User: The target is an archaeal ferredoxin: MADENQITQTVNEQSQQSSKKYKIEHDRPNCIGCAACAAVAPDFWTMHEDGKSDIVGCKTRDDEWEELDIEEKNYQVNKEAADSCPVNVIHITNKETGEKII

The starting nanobody, numbered sequentially, is: ELQLVESGGGLVQAGGSLTVSCAASGRFSSILFMGWSRQAPGKERELVAGINDLGIISYADTVKGRFTISRDNAKNTLYLQMNSLKPEDTAMYYCAAFASTETRPFGWYWGQGTQVTVSG

Folding the sequences together gives this model.
Amino acid sequence: MADENQITQTVNEQSQQSSKKYKIEHDRPNCIGCAACAAVAPDFWTMHEDGKSDIVGCKTRDDEWEELDIEEKNYQVNKEAADSCPVNVIHITNKETGEKII
Amino acid sequence: ELQLVESGGGLVQAGGSLTVSCAASGRFSSILFMGWSRQAPGKERELVAGINDLGIISYADTVKGRFTISRDNAKNTLYLQMNSLKPEDTAMYYCAAFASTETRPFGWYWGQGTQVTVSG
């Protein structure tokens, strides 16, 4: 049971990782708490009780920036969330090309 | 539809004070954030102060300690008290709101701006 769950999770993570074309970065220290990203993309952004937003399922770096790799199908809604940010603290990079989109 | 109308701009000497106001009116369901942005000629618009629906306030570093944002929820009016004004504070000051209406999803609404000019 546990071994089967770990094997299944590992295969899913490897498959999902290879299909995750974009990286989202969030400069959380400079977030102003406008909640626009959470309203635009509620599956990916939530408001923390300190008034700032978090990326759901993110990794938090030592500098308190957050990051998450996403699949192409989730790019557009997160681009809209980034575009909605009035202080431009949400960034998206195409991992295949290295292009910094926003 | 939601309308934002700024007032209170004008000419003031360096070191002086000024309060600008933003009245929100019209049809809306929810306002999640209100704030003040400013734009000087040839520069990008920058958000200087904001307050969200939880009452959490933020300021740009360039105005911290000098500017105070407040909101009268009963009147849907946002205020920006600007003290110790400097010539570099000269800009068109725009009210912004992130809001929804009964017919439209959340989006940004902007006023037409009020000019603040700091001389001296």
């Amino acid at each position: 049971m546990a071994d089967e769950n770990q094997i299944t999770q590992t295969v899913n993570e490897q498959s999902q990782q290879s299909s995750k074309k974009y990286k989202i970065e969030h400069d959380r220290p400079n977030c102003i708490g406008c909640a626009a990203c959470a309203a635009v993309a509620p599956d990916f952004w939530t408001m923390h009780e300190d008034g700032k937003s978090d990326i759901v399922g993110c990794k938090t770096r030592d500098d308190e920036w957050e990051e998450l790799d996403i699949e192409e199908k989730n790019y557009q809604v997160n681009k809209e969330a980034a575009d909605s940010c009035p202080v431009n603290v949400i960034h998206i990079t195409n991992k295949e090309t290295g292009e910094k989109i926003i | 539809e939601l309308q934002l109308v700024e007032s209170g701009g004008g000419l003031v000497q360096a070191g002086g004070s000024l309060t600008v106001s933003c009245a929100a009116s019209g049809r809306f369901s929810s306002i999640l954030f209100m704030g003040w942005s400013r734009q000087a000629p040839g520069k990008e618009r920058e958000l200087v102060a904001g307050i969200n629906d939880l009452g959490i306030i933020s300021y740009a570093d360039t105005v911290k300690g000098r500017f105070t944002i407040s909101r009268d929820n009963a009147k849907n009016t946002l205020y920006l008290q600007m003290n110790s004004l400097k010539p570099e504070d000269t800009a068109m000051y725009y009210c912004a709101a992130f809001a929804s209406t009964e017919t439209r999803p959340f989006g940004w609404y902007w006023g037409q701006g009020t000019q603040v000019t700091v001389s001296g």

Expert: All structures and binding outcomes here come from computed models, not measurements.

User: In the first trial, do L32Y, S58Y and F106Y make the binder worse than the starting design?

Expert: No, it is predicted to bind better and becomes the incumbent. Ser58 rests against target Ile32, while the larger Tyr58 also reaches target Val87. Tyr106 keeps target Ala39 and adds Val40. Binder position 32 still only grazes the target, and Trp108 loses its packing against target Ser84. Covering more nonpolar surface may help, though no single substitution can be credited.

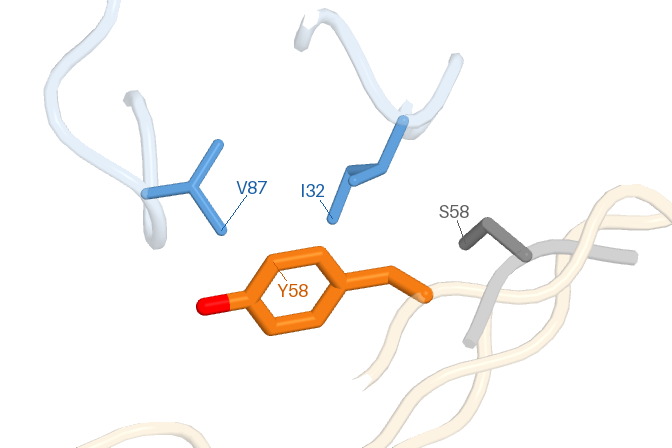
S58Y beside target Ile32 and Val87, with the old side chain gray, the new one orange and target residues blue. These views use one predicted model apiece and draw its polar contacts as dashes; the description keeps to bonds found in a majority of the models.

User: Do N52T and Y58S make it a weaker binder?

Expert: Yes, far weaker by prediction. In the incumbent, Asn52 hydrogen-bonds to the backbone of target Gly33, and Tyr58 covers target Ile32 and Val87. The variant has no reliable placement, so blaming the loss of those contacts is an inference.

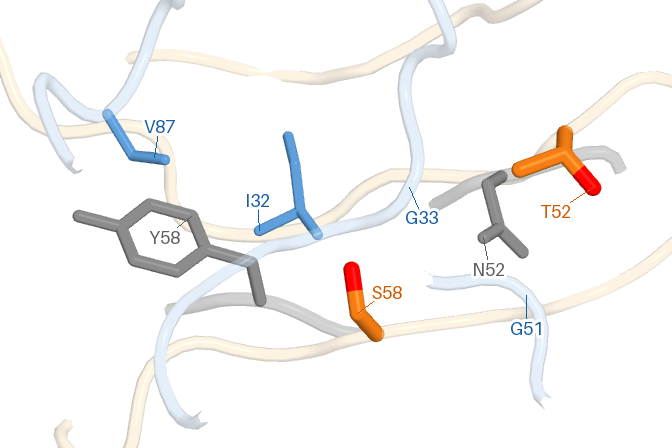
N52T and Y58S near target Ile32, Gly33, Gly51 and Val87.

User: What's the binding outcome of F33S with N52L?

Expert: A large predicted reduction, with no dependable binding position. Serine probably cannot replace the Phe33 ring against target Ile32 and Cys34, and leucine's side chain cannot make Asn52's hydrogen bond.

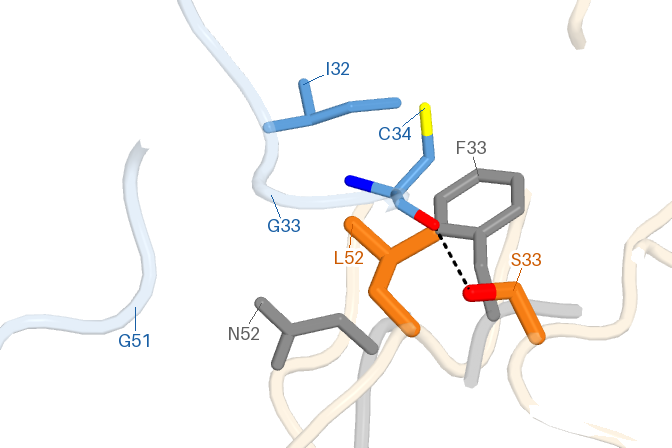
F33S and N52L near target Ile32, Gly33, Cys34 and Gly51.

User: Is the D53R, F98T, W108M variant a stronger binder?

Expert: Yes, it is predicted to be far stronger and becomes the incumbent. Phe98 lies across target Ala35, Ala36 and Ala39; the small, polar Thr98 keeps Ala35 and hydrogen-bonds to the backbone of target Cys34. Met108 retains target Ala36, giving up tryptophan's contacts with target Cys34, Ser84 and Pro86. Arg53 brushes target His48 and Glu49, where aspartate has no steady partner.

Binder Tyr32 now settles against target Ala35 and Met47, and Leu54 against target Asp50, although Asn52's hydrogen bond and some other packing disappear. Less bulk over the alanine-rich patch may let the binder seat better.

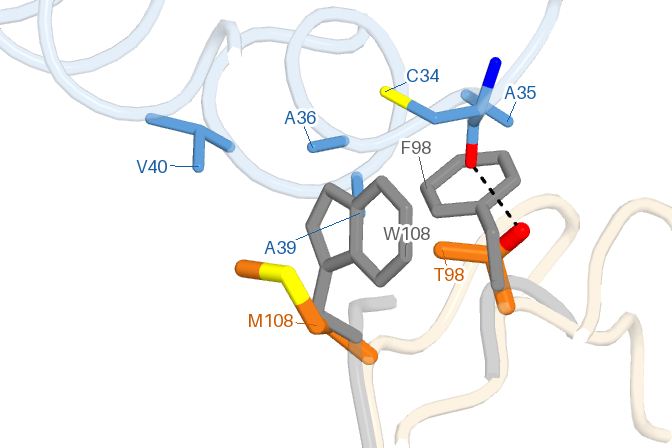
F98T and W108M near target Cys34, Ala35, Ala36 and Ala39, with the old binder overlaid on the new pose.

User: Where does the Y106L, G107L, M108F variant stand relative to the incumbent?

Expert: Behind it in predicted binding. Tyr106 lies against target Ala38, Ala39, Thr46 and Met47, hydrogen-bonding to Thr46 and the Met47 backbone. Leu106 keeps only the alanines, and binder Tyr32 loses target Ala35. Positions 107 and 108 keep their partners, so losing Tyr106 is the likeliest cause.

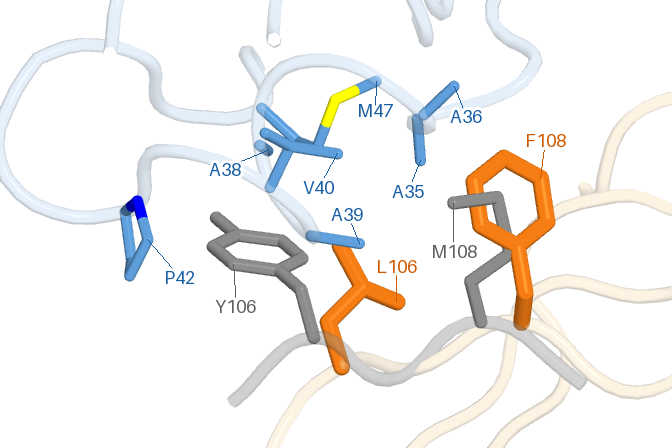
Y106L and M108F near target Ala36, Ala38, Ala39 and Met47.

User: Rate L54Y with Y106R as a change to binding.

Expert: Very harmful, the predictions suggest. Tyr54 extends leucine's contact with target Asp50 to Glu49 and Gly51. However, Arg106 loses target Thr46 and Met47, hydrogen bonds included, and binder Tyr32 also leaves Met47. A flexible, charged chain seems a poor substitute for the ring.

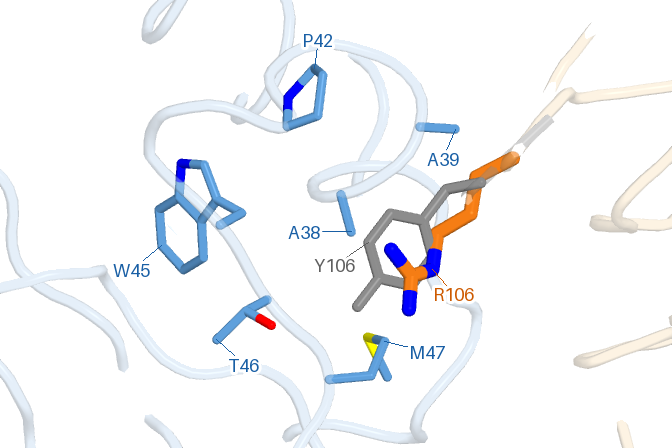
Y106R near target Ala38, Ala39, Thr46 and Met47.

User: Is the binder worse than the incumbent after S30T and I57P?

Expert: No, it is predicted to bind better, and both substitutions carry forward. Neither position touches the target steadily, before or after, so contacts do not explain the gain. Proline might stiffen the backbone beside Tyr58.

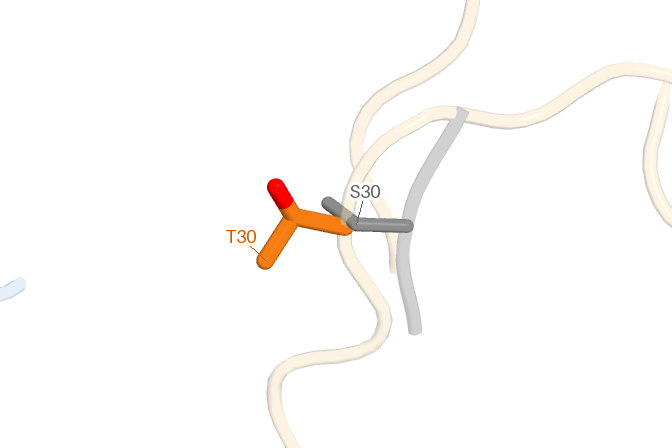
S30T, with no target residue close enough to draw.

User: Do Y32L, T98F and M108W weaken binding?

Expert: Yes, predicted binding is far weaker. Leu32 loses target Met47, and Phe98 gives up the hydrogen bond to target Cys34. The larger rings regain contacts, including Trp108's bond to the backbone of target Ser84, but binder Phe33, Leu54 and Tyr106 each lose a partner. Extra bulk may cost the fit elsewhere, and retaining Arg53 does not prevent the drop.

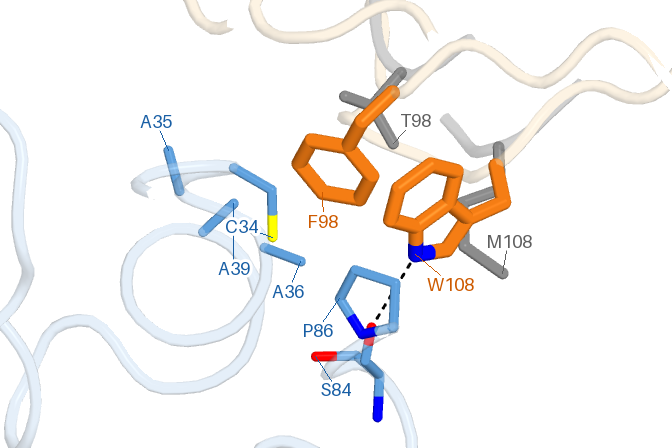
T98F and M108W near target Cys34, Ala36, Ser84 and Pro86, with the old binder overlaid on the new pose.

User: What happens to binding with F33W, R53Y and L54K?

Expert: A large reduction is predicted. Trp33 keeps phenylalanine's partners, and position 53 remains peripheral. Lys54 trades packing against target Asp50 for a hydrogen bond to the backbone of target Glu49, while binder Tyr32 loses target Ala35. These modest shifts do not clearly account for so large a drop.

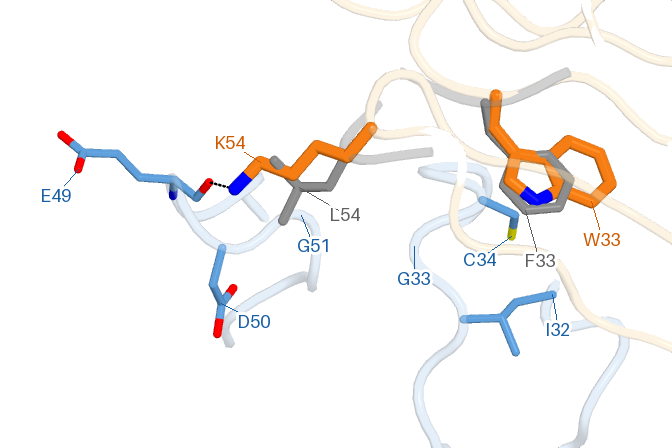
F33W and L54K near target Ile32, Cys34, Glu49 and Asp50.

User: Is the R53D, Y58H, T98F variant stronger?

Expert: No, it is predicted to be far weaker and cannot be placed reliably. Phe98 lacks threonine's hydroxyl for bonding to target Cys34, and His58 offers target Ile32 and Val87 a smaller, more polar ring. Asp53 might also be repelled by target Glu49 and Asp50. Any of these could contribute.

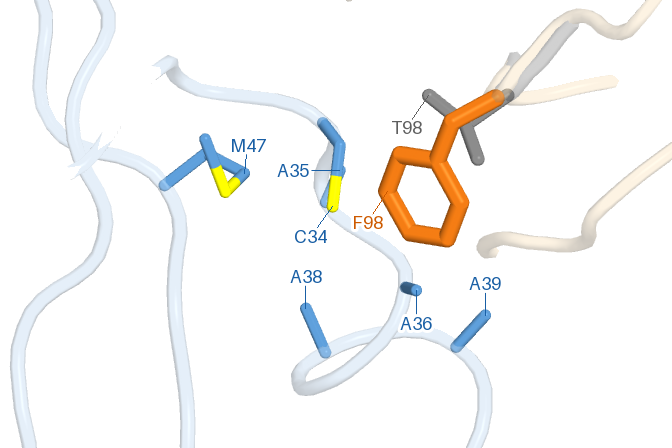
T98F near target Cys34, Ala35 and Ala36, with the variant overlaid on the earlier design's pose.

User: Where do T103S, Y106F and M108W leave the binder relative to the incumbent?

Expert: Far behind, by prediction. Phe106 shifts from target Thr46 and Met47 toward Ala35 and Ala36, losing the backbone hydrogen bond. Trp108 meets target Pro86 instead of Ala36, and binder Tyr32, Phe33 and Thr98 each lose packing. Position 103 has no steady contact either way. Tryptophan may displace a loop no longer anchored by tyrosine's hydroxyl.

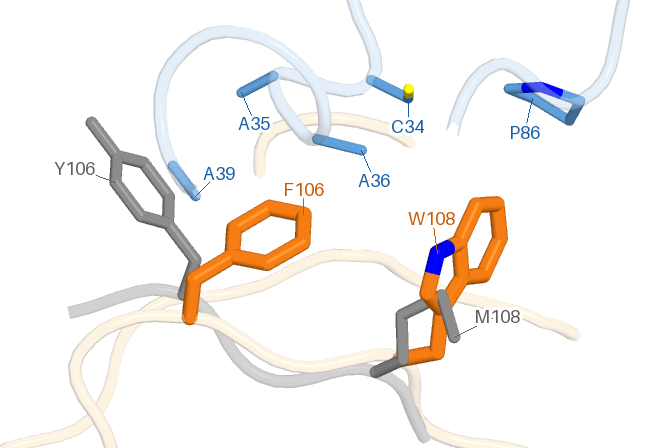
Y106F and M108W near target Ala35, Ala36, Ala39 and Pro86, with the old binder overlaid on the new pose.

User: Rate N52T, L54H and Y58F for their effect on binding.

Expert: Strongly harmful, as modelled. Phe58 keeps target Ile32 and Val87, and position 52 stays marginal, but His54 only skims target Asp50, where leucine sits firmly. That loosening may matter, though the contacts leave the size of the loss unexplained.

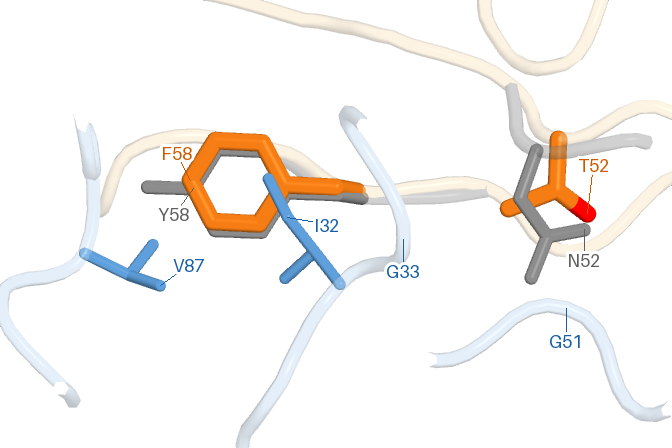
Y58F and N52T near target Ile32, Gly33, Gly51 and Val87.

User: Is the binder worse than the incumbent after N52T, L54Y and Y58T?

Expert: Yes, it is predicted to bind far worse. The short Thr58 hardly reaches target Ile32 and Val87, and Tyr54 loses target Asp50. Thr52 gains target Ile32, among other new contacts, but binder Tyr32 and Tyr106 lose target Met47 and Thr46, respectively. Removing the ring at 58 may help unsettle the wider interface.

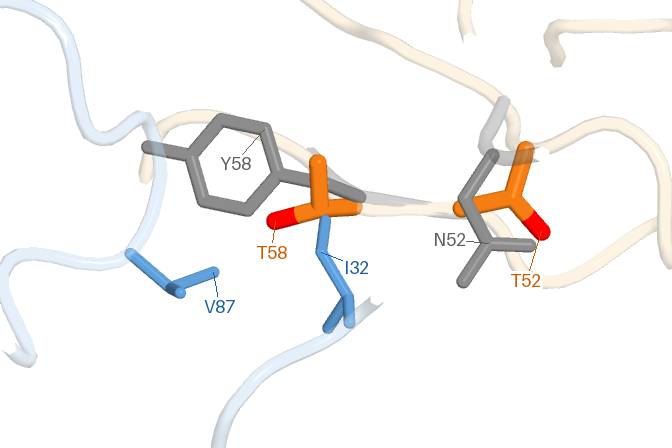
Y58T and N52T near target Ile32 and Val87, with the old binder overlaid on the new pose.

User: Do Y32L, T103S and Y106F make it a weaker binder?

Expert: Yes, weaker in the prediction. Phe106 preserves tyrosine's packing but lacks its hydrogen bond to target Met47. Leu32 loses that methionine and only grazes target Ala35, while position 103 still has no steady partner. Either tyrosine, or both, could account for the difference.

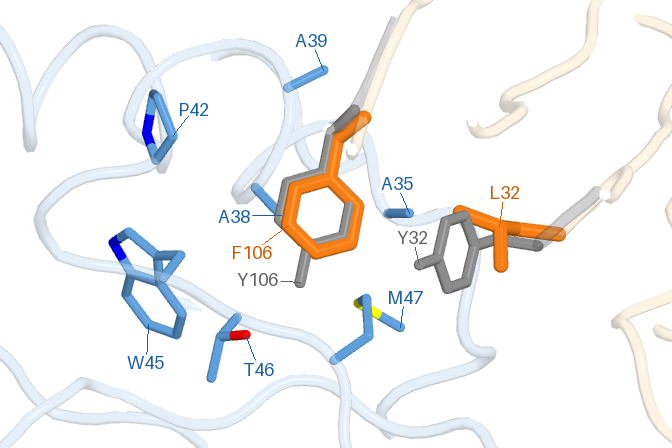
Y106F and Y32L near target Ala35, Ala38, Thr46 and Met47.

User: What's the binding outcome of Y32V, T98G and G107I?

Expert: A large computed reduction. Val32 falls short of target Met47, and Gly98 loses the bond to target Cys34 and the packing against Ala35. Ile107, like glycine, merely brushes target Ala39. The unchanged Tyr106 also loses its hydrogen bond, suggesting that these contacts support one another.

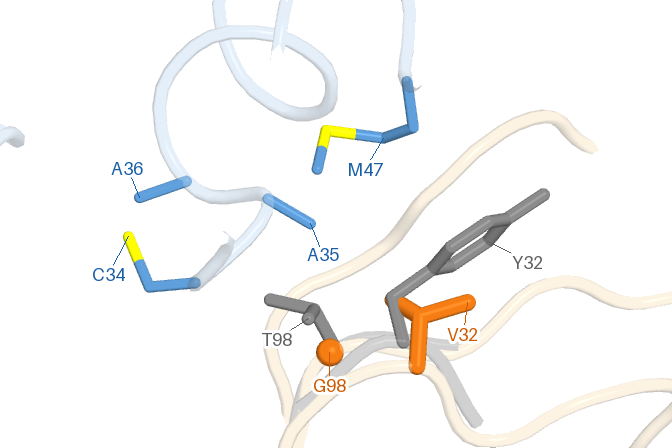
Y32V and T98G near target Cys34, Ala35, Ala36 and Met47.

User: Is the F33P, Y58D variant a stronger binder?

Expert: No, it is predicted to be far weaker, with no trustworthy pose. The substitutions remove both rings that cover target Ile32. Proline probably cannot replace that surface, and a charged aspartate is likely a poor match for target Ile32 and Val87.

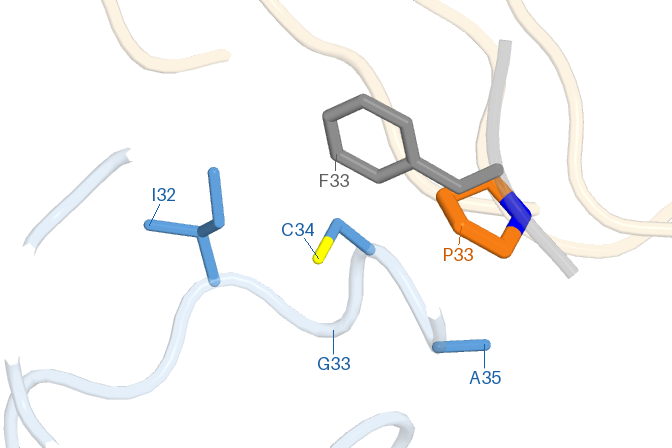
F33P near target Ile32, Gly33, Cys34 and Ala35, with the variant overlaid on the earlier design's pose.

User: Which design is best overall?

Expert: The one carrying S30T, L32Y, D53R, I57P, S58Y, F98T, F106Y and W108M. It has a confidently modelled interface and is predicted to bind far better than the start: ELQLVESGGGLVQAGGSLTVSCAASGRFSTIYFMGWSRQAPGKERELVAGINRLGIPYYADTVKGRFTISRDNAKNTLYLQMNSLKPEDTAMYYCAATASTETRPYGMYWGQGTQVTVSG

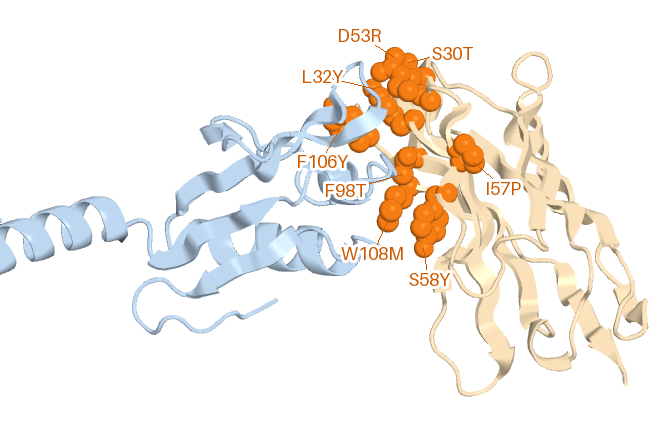
The final complex, with the target pale blue, the binder pale orange and side chains that differ from the start as orange spheres.

User: What does this target want from a binder?

Expert: The predictions favor aromatic cover for target Ile32, supplied by binder Phe33, which also meets target Gly33 and Cys34, and Tyr58, which reaches target Val87. They favor tyrosines at binder positions 32 and 106 around target Met47, with Tyr106 bonding to its backbone and lying across target Ala38, Ala39 and Thr46.

Between these patches, they prefer the small, polar Thr98 at the backbone of target Cys34 and the flexible Met108 on target Ala36. Binder Leu54 and Leu47 add packing against target Asp50 and Pro86, respectively, and the Thr30 and Pro57 pair is favored without steady contact.

They disfavor bulky rings at binder positions 98 and 108, small or charged replacements at 33 and 58, and giving up Tyr32, Leu54 or Tyr106. Every trial combines substitutions, so each preference for a single position remains an inference.